Student: A tryptophan lies on a strand in this site on cyanobacterial CheW, with methionines and leucines around it. Here are the target and a 64-residue minibinder.

Target: MNSAEIETRPGERYLKFYLAEQIPAILAMEYVQEVLMIPARRITPMPNMPECVVGLLNHRNRVLWVVDLAQILSLQPLDHNISQYNVILIQAQQMTLGLLVPEVNGVKYFTPDLVQSSKELVTSALIPFLHGCIVQEQELILVVNAEAILLAPALYRK

Starting binder: NKKFEYTEEDLKDFNEEEKKLVRRKEKILIEFYKESGYSEEEFKQVLDDFLLLMRLAIISDRKQ

Predicted structure:
Amino acid sequence: MNSAEIETRPGERYLKFYLAEQIPAILAMEYVQEVLMIPARRITPMPNMPECVVGLLNHRNRVLWVVDLAQILSLQPLDHNISQYNVILIQAQQMTLGLLVPEVNGVKYFTPDLVQSSKELVTSALIPFLHGCIVQEQELILVVNAEAILLAPALYRK
Amino acid sequence: NKKFEYTEEDLKDFNEEEKKLVRRKEKILIEFYKESGYSEEEFKQVLDDFLLLMRLAIISDRKQ
Repeated sequence: MNSAEIETRPGERYLKFYLAEQIPAILAMEYVQEVLMIPARRITPMPNMPECVVGLLNHRNRVLWVVDLAQILSLQPLDHNISQYNVILIQAQQMTLGLLVPEVNGVKYFTPDLVQSSKELVTSALIPFLHGCIVQEQELILVVNAEAILLAPALYRK
Repeated sequence: NKKFEYTEEDLKDFNEEEKKLVRRKEKILIEFYKESGYSEEEFKQVLDDFLLLMRLAIISDRKQ
């Protein structure tokens, strides 16, 4: 067993992933039920839904709604030329929702003290969806609020 | 069949414009079901999850 592969630092567990244009983000692992890598064709598009609502995914005898997280955050949409999607299944407020993202990097540990206000670090459109940001190693990491994603107006408008 | 339509109780927390929106999406989802191959149980889950998602997003946006 290679112990160098085990993270033992103190802190809370987060799933690290990237949004469009290699913007790093994290989401508390307590909301993450599963991370999938699936062919894009496994997602069935729905007509006449808001643009961020990508469609439906059948997984483990359930049919789940799937959304483009970058579009909810007012960032560049996921590239449609990708043949495989990363889907982060989140659970909050008794709702399971699939979040499409370009890339998932695995579990990382951060202490809550590292999270600072996103005000003046990000655009105002992002602020309602973040717990804050972490500035570390020349990197600005978005700390995404899973519960806020479920409340996004983009899920029903347009 | 009764089946897949939201009841008035399901929609009670929406105003009239919001109900109109949700009913329009409901119709779209029911038409999709006819060609989908989903079981009744699977599609009921789709509708329940959709209603919950709309309720969370619409009501939260209204409070802003």

Tutor: That is the target's Trp65, and the binder meets the site with two helices. Nothing here was tested at the bench, so all structures and effects on binding are model predictions. Each variant is built on, and compared with, the best design so far.

Student: Binder Ala57, in the second helix, rests against target Tyr156. What does Ala57→Pro do?

Tutor: It ranks worse and is dropped. Proline keeps Tyr156 and adds target Leu151, but binder Leu56 loses Leu151 and binder Asp61 loses target Pro153. The rigid ring may shift the helix end.

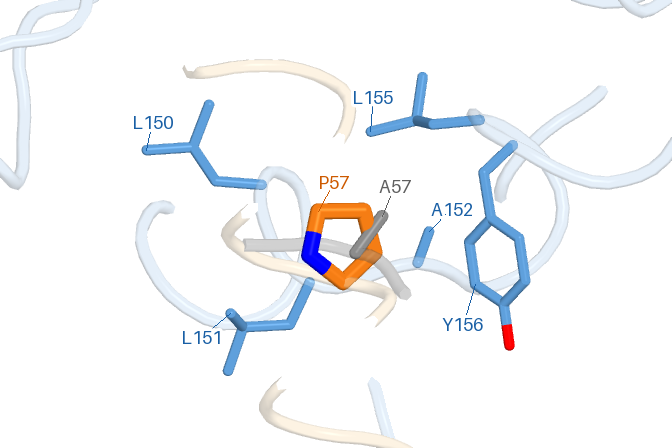
Ala57→Pro near target Leu151 and Tyr156, with the old side chain gray, the new one orange and target residues blue. Here and below, any dashes link polar atoms that lie close in one sampled model; the text counts only contacts that most of the models share.

Student: In the first helix, Lys25 touches target Met49 and hydrogen-bonds to the backbone of target Asn48. How about Lys25→Arg?

Tutor: It ranks about the same, so lysine stays. Arginine touches target Met49, Pro50 and Tyr156 and bonds to the Tyr156 backbone instead, apparently an even trade.

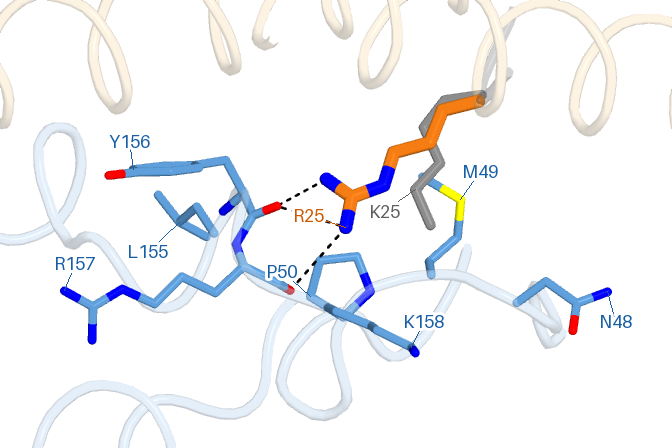
Lys25→Arg with target Asn48, Met49, Pro50 and Tyr156.

Student: Binder Phe32 covers target Thr44, Met46 and Leu56. Binder Val46 touches target Leu56, Val63 and Trp65, with a backbone hydrogen bond to Trp65. What about Phe32→Lys with Val46→Trp?

Tutor: Computed binding goes down sharply, and no reliable complex emerges. A charge on a greasy patch or a bulky ring in a snug space could each be responsible.

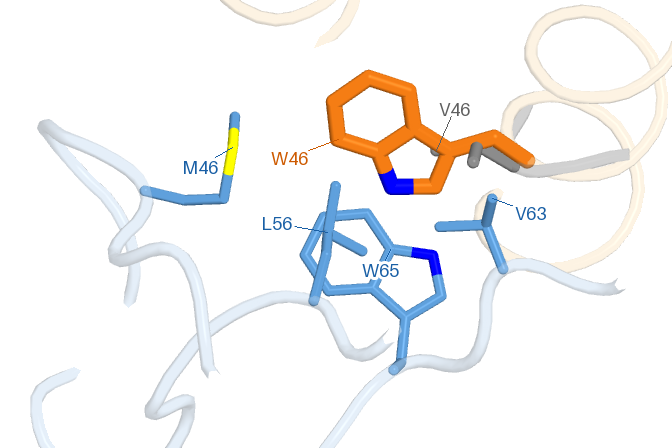
Val46→Trp, overlaid on the earlier pose, with target Leu56, Val63 and Trp65.

Student: In the second helix, Glu42 touches target Val63, and Leu53 lies against target Met95 and Leu155. And Glu42→Leu with Leu53→Ala?

Tutor: That variant is far inferior by the score. Leu42 still touches Val63, but Ala53 reaches only target Tyr156, and binder Val46 loses its bond to Trp65. Shrinking residue 53 plausibly leaves a hollow, though neither substitution is isolated.

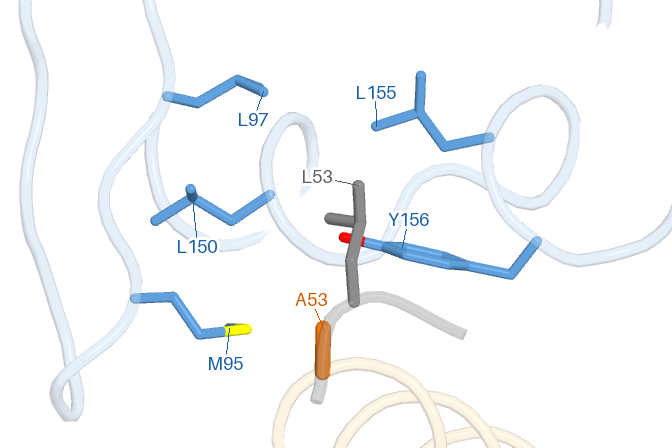
Leu53→Ala with target Met95, Leu155 and Tyr156.

Student: Binder Leu21, in the first helix, only grazes target Tyr156. Suppose Leu21→Tyr comes with Leu53→Phe?

Tutor: The pair ranks far worse. Tyr21 reaches target Tyr156, Arg157 and Lys158, bonding to the Arg157 backbone, and Phe53 adds target Trp65 and Leu97. Yet binder Asp61 no longer rests on target Pro153 and Tyr156, so the larger rings may disturb the overall fit.

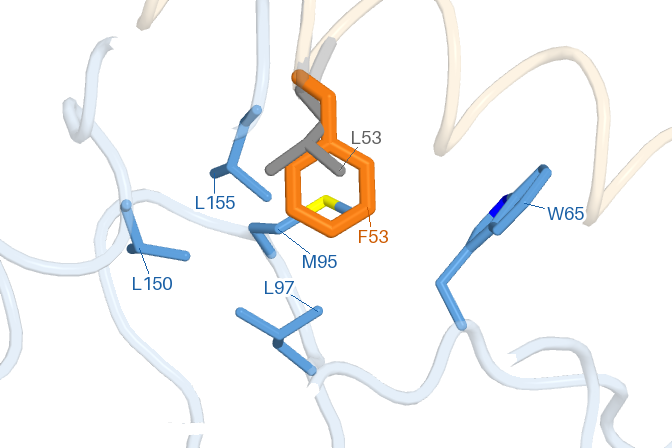
Leu53→Phe with target Trp65, Met95, Leu97 and Leu155.

Student: Binder Asp49 touches target Met95, as Leu53 does. What comes of Asp49→Pro with Leu53→Arg?

Tutor: They are predicted to be very harmful, leaving the binder without a dependable placement. Proline may break the helix, and arginine would put a charge among nonpolar side chains.

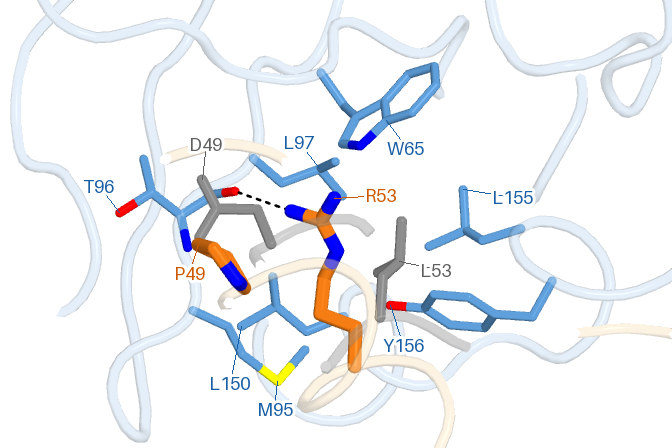
Leu53→Arg and Asp49→Pro with target Trp65, Met95, Leu97 and Leu155.

Student: Phe43, in the second helix, has no stable contact with the target. What does Phe43→Met do?

Tutor: Computed binding goes up, and this becomes the best design so far. Methionine has no stable target contact either, but binder Glu42 gains a hydrogen bond to target Asn58. The effect seems indirect, perhaps through how the binder's helices settle together.

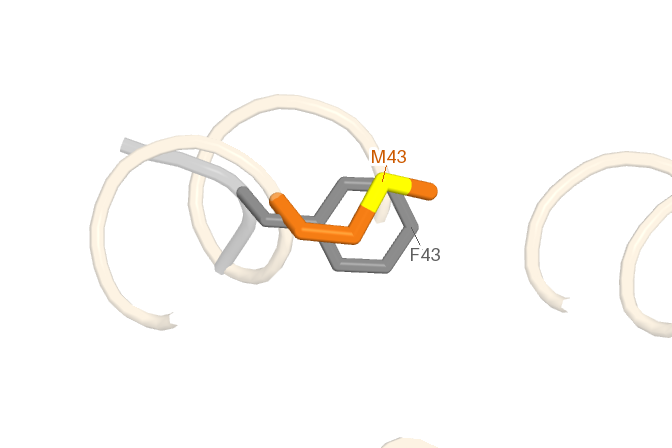
Phe43→Met, with no target residue near enough to draw.

Student: With Met43 in place, binder Ala57 touches target Leu155 and Tyr156. How does Ala57→Pro fare here?

Tutor: It is inferior by the score, so alanine stays. Proline adds target Leu151, but binder Gln45 loses a hydrogen bond to the backbone of target Val63, binder Leu21 leaves Tyr156, and binder Asp49 leaves target Met95. Those losses may outweigh the gains.

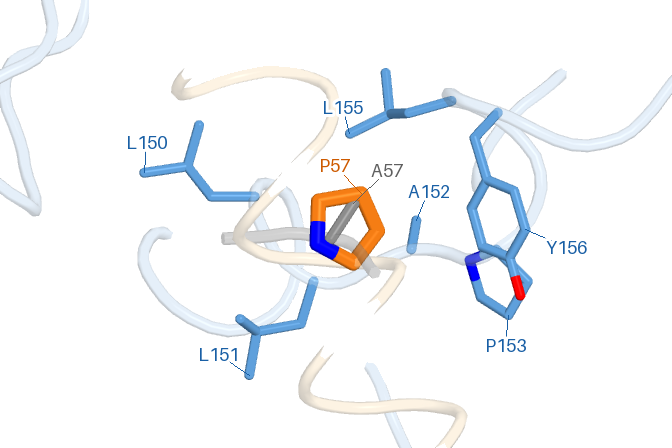
Ala57→Pro with target Leu151, Leu155 and Tyr156.

Student: And Ala57→Pro together with Asp49→Gly, at the binder position touching target Met95?

Tutor: This variant ranks better, and both substitutions are kept. Gly49 only brushes target Trp65 and Met95. As with proline alone, Pro57 meets target Leu151, Leu155 and Tyr156, binder Leu53 gains Trp65, and binder Leu56 gains target Leu150, but now the Gln45 bond survives. Glycine makes the difference in this context, perhaps by removing a charge beside a nonpolar surface.

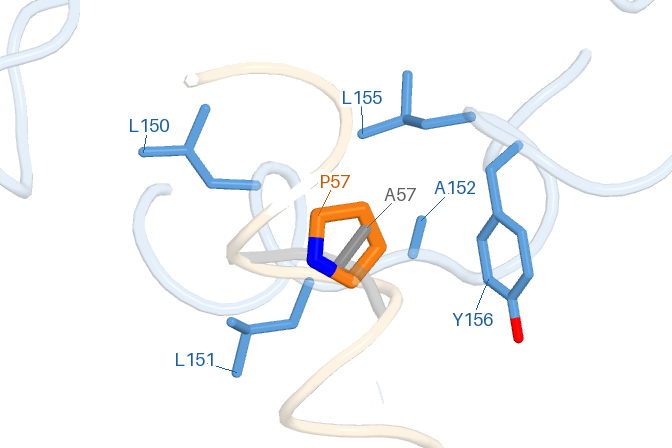
Ala57→Pro with target Leu150, Leu151, Leu155 and Tyr156.

Student: Binder Leu21 currently rests on target Tyr156. What about Leu21→Ile?

Tutor: Computed binding goes down steeply. Isoleucine holds no steady contact with the target. Branching closer to the backbone may spoil its reach or the helix packing, though one lost contact hardly explains so large a drop.

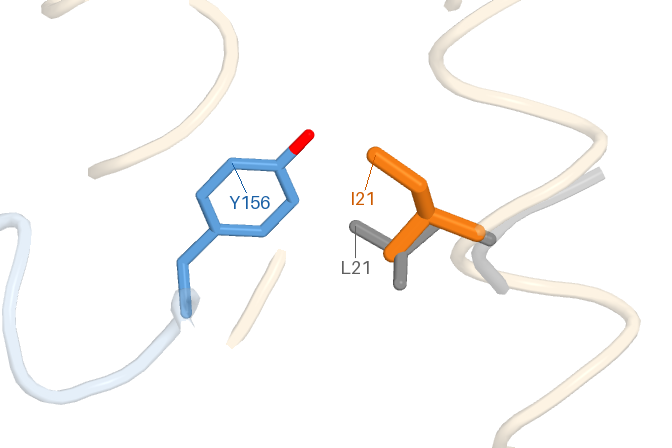
Leu21→Ile beside target Tyr156.

Student: Tyr38, in the binder's loop, touches target Leu56 and Val63, and binder Met54 touches target Tyr156. What about Tyr38→Ile with Met54→Ile?

Tutor: The pair is predicted to be harmless, but brings no gain and is not kept. Ile38 loses touch with the target, Ile54 retains Tyr156, and binder Pro57 picks up target Leu150 and Ala152. The loop contact appears dispensable here.

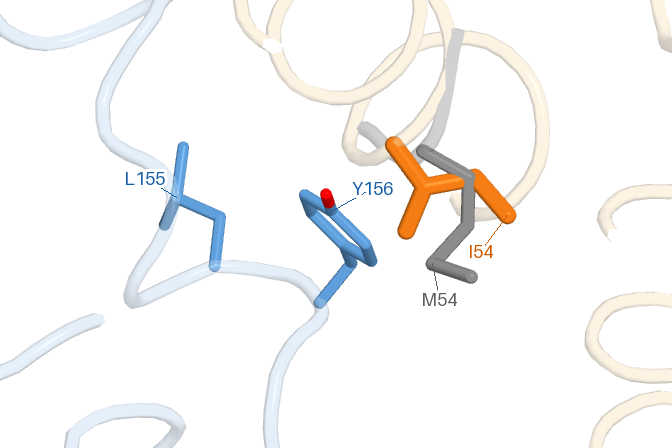
Met54→Ile with target Leu155 and Tyr156.

Student: Phe50, in the second helix, lies against target Met49 and Trp65. What happens with Phe50→Gly?

Tutor: It ranks far worse, with no trustworthy bound arrangement. Glycine removes a large nonpolar surface and tends to loosen helices, and either might matter in this design.

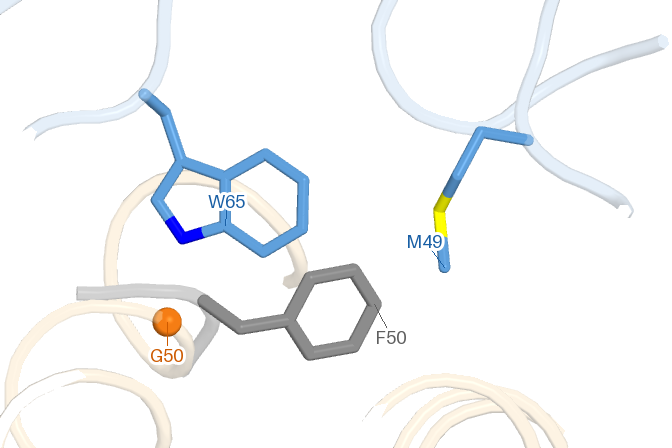
Phe50→Gly, overlaid on the earlier pose, with target Met49 and Trp65.

Student: Binder Leu56 touches target Gln93 and Leu150. How does Leu56→Tyr do with Tyr38→Phe, at that loop position near target Val63?

Tutor: Together they are predicted to be strongly harmful. Phe38 keeps only target Leu56. Tyr56 spreads onto target Ala92, Met95 and Leu151, while binder Leu53 loses target Trp65 and Leu155, and binder Leu52 loses Met95. The bigger ring may pry the helix away, though it is not tested alone.

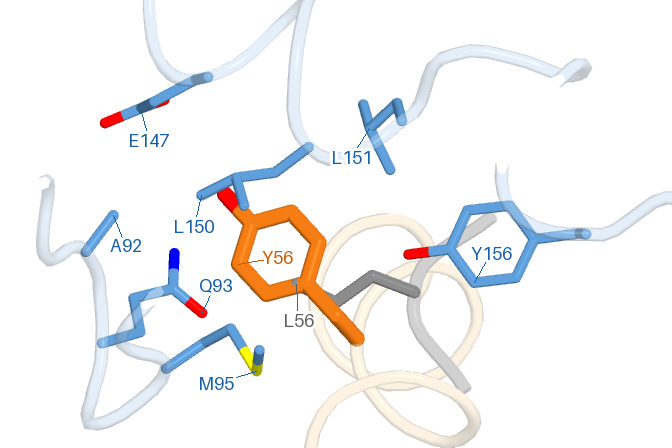
Leu56→Tyr with target Ala92, Gln93, Met95, Leu150 and Leu151.

Student: Binder Lys25 still bonds to the backbone of target Asn48, and binder Ser60 touches target Leu151. What about Lys25→Arg with Ser60→Ala?

Tutor: That variant is superior by the score and becomes the best design so far. Arg25 lies on target Met49 and Pro50 and bonds to the target's Tyr156 backbone, Ala60 keeps Leu151, and binder Leu29 gains target Met46. Alanine suits both a helix and a nonpolar neighbor. Arginine alone was neutral earlier, but in a different design, so the credit stays unassigned.

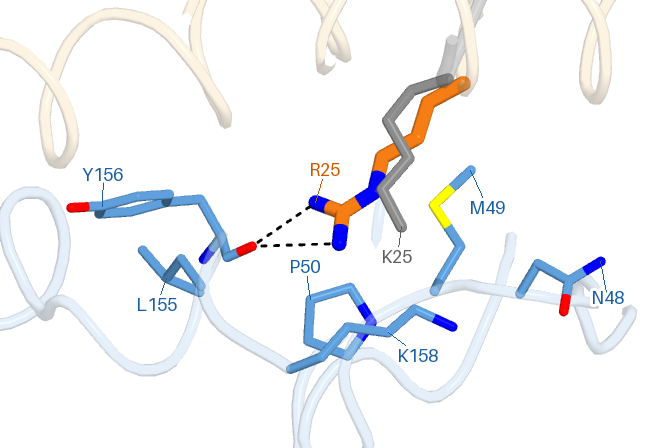
Lys25→Arg with target Asn48, Met49, Pro50 and Tyr156.

Student: Binder Glu42 hydrogen-bonds to target Asn58 and touches target Val63. And Glu42→Asp?

Tutor: Computed binding is essentially unchanged, and glutamate stays. The shorter aspartate keeps Val63 but loses the bond, which suggests that bond contributes little.

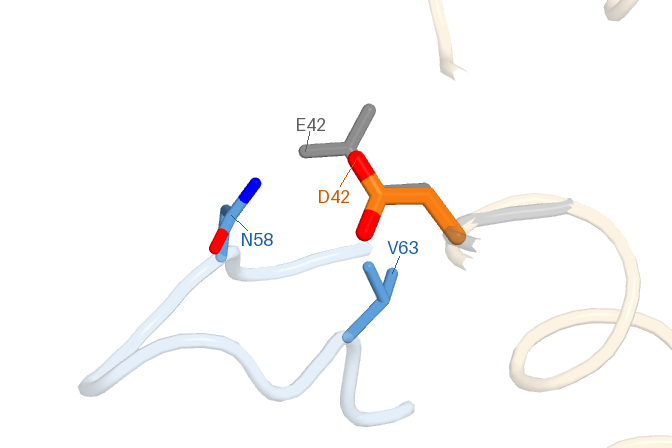
Glu42→Asp with target Asn58 and Val63.

Student: Ile28, in the first helix, touches target Asn48. What if Ile28→Asp accompanies Phe50→Gly, at the position facing target Met49 and Trp65?

Tutor: The variant ranks about level and is not adopted. Asp28 still touches Asn48, Gly50 scarcely reaches Trp65, and binder Arg25 loses its bond to target Tyr156. These contacts do not explain why losing the ring is tolerated.

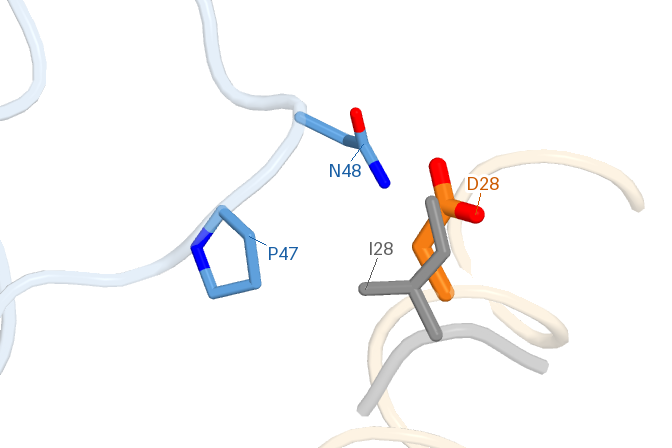
Ile28→Asp with target Pro47 and Asn48.

Student: What about Phe50→Gly by itself in this same design?

Tutor: Computed binding goes down heavily, and no convincing complex forms. Asp28 therefore seems to offset the loss somehow, or the prediction for that pair is fragile. Phenylalanine looks safer, though not indispensable in every context.

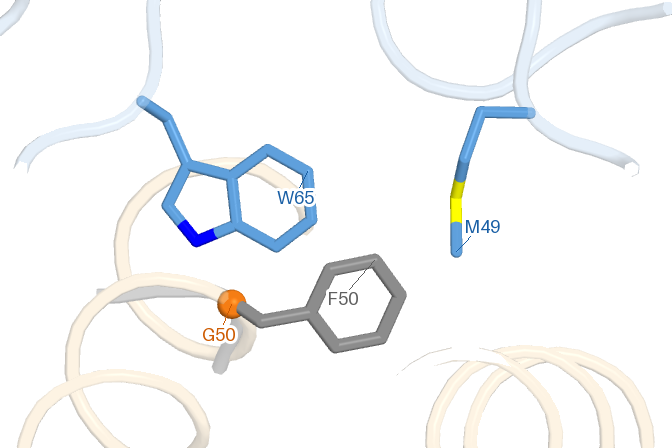
Phe50→Gly, overlaid on the earlier pose, with target Met49 and Trp65.

Student: Binder Phe32 still covers target Thr44, Met46 and Leu56, and binder Leu52 touches target Met95. How about Phe32→Tyr with Leu52→Asp?

Tutor: The pair is much inferior by the score. Tyr32 shifts to target Met46 and Pro47, Asp52 stays beside Met95, and binder Leu29 loses Met46. Both substitutions bring polar groups to nonpolar surfaces, so either could be the cause.

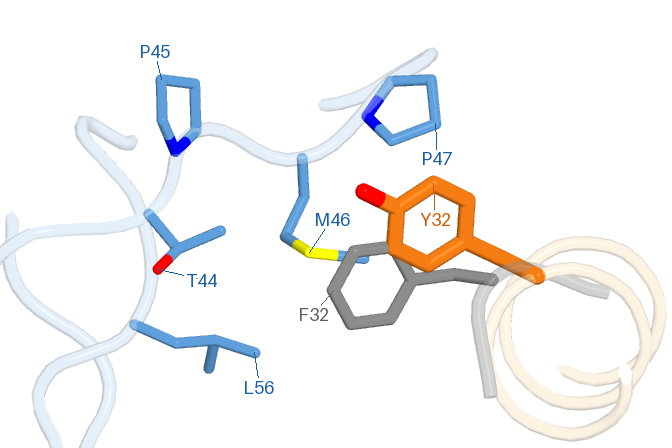
Phe32→Tyr with target Thr44, Met46, Pro47 and Leu56.

Student: Where does that leave the binder?

Tutor: The overall best carries Lys25→Arg, Phe43→Met, Asp49→Gly, Ala57→Pro and Ser60→Ala. It ranks far better than the start, and its interface is predicted with confidence.

Final binder: NKKFEYTEEDLKDFNEEEKKLVRRREKILIEFYKESGYSEEEMKQVLDGFLLLMRLPIIADRKQ

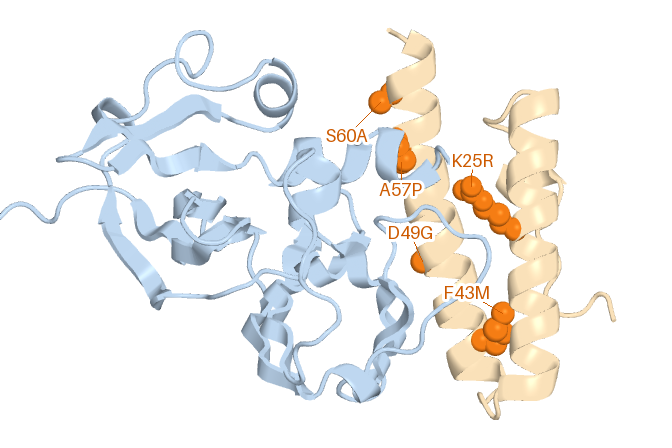
The final complex, with the target pale blue, the binder pale orange and side chains that differ from the start as orange spheres.

Student: What does this target want from a binder?

Tutor: The predictions favor a closely fitted nonpolar face. Binder Leu29, Phe32, Val46, Phe50 and Leu53 cover the patch around target Met46, Met49, Leu56 and Trp65, with Leu52 and Leu53 on target Met95. Binder Met54, Pro57 and Ile58 gather around target Tyr156, while Leu56 and Ala60 meet target Leu150 and Leu151.

Polar groups belong at the edges in these models: binder Arg25 bonds to the Tyr156 backbone, Gln45 to the backbones of target Asn61 and Val63, and Asp61 forms a salt bridge with target Arg157. Methionine is favored at binder position 43, leucine at 21, and proline at 57 only alongside Gly49. Positions 38 and 42 show some latitude.

The predictions disfavor removing the Phe50 ring alone. They also disfavor variants that put charges at 32, 52 or 53, shrink 53, or add bulk at 46, 53 or 56, although those substitutions all came in pairs. Extra contacts are not enough when their neighbors lose their fit.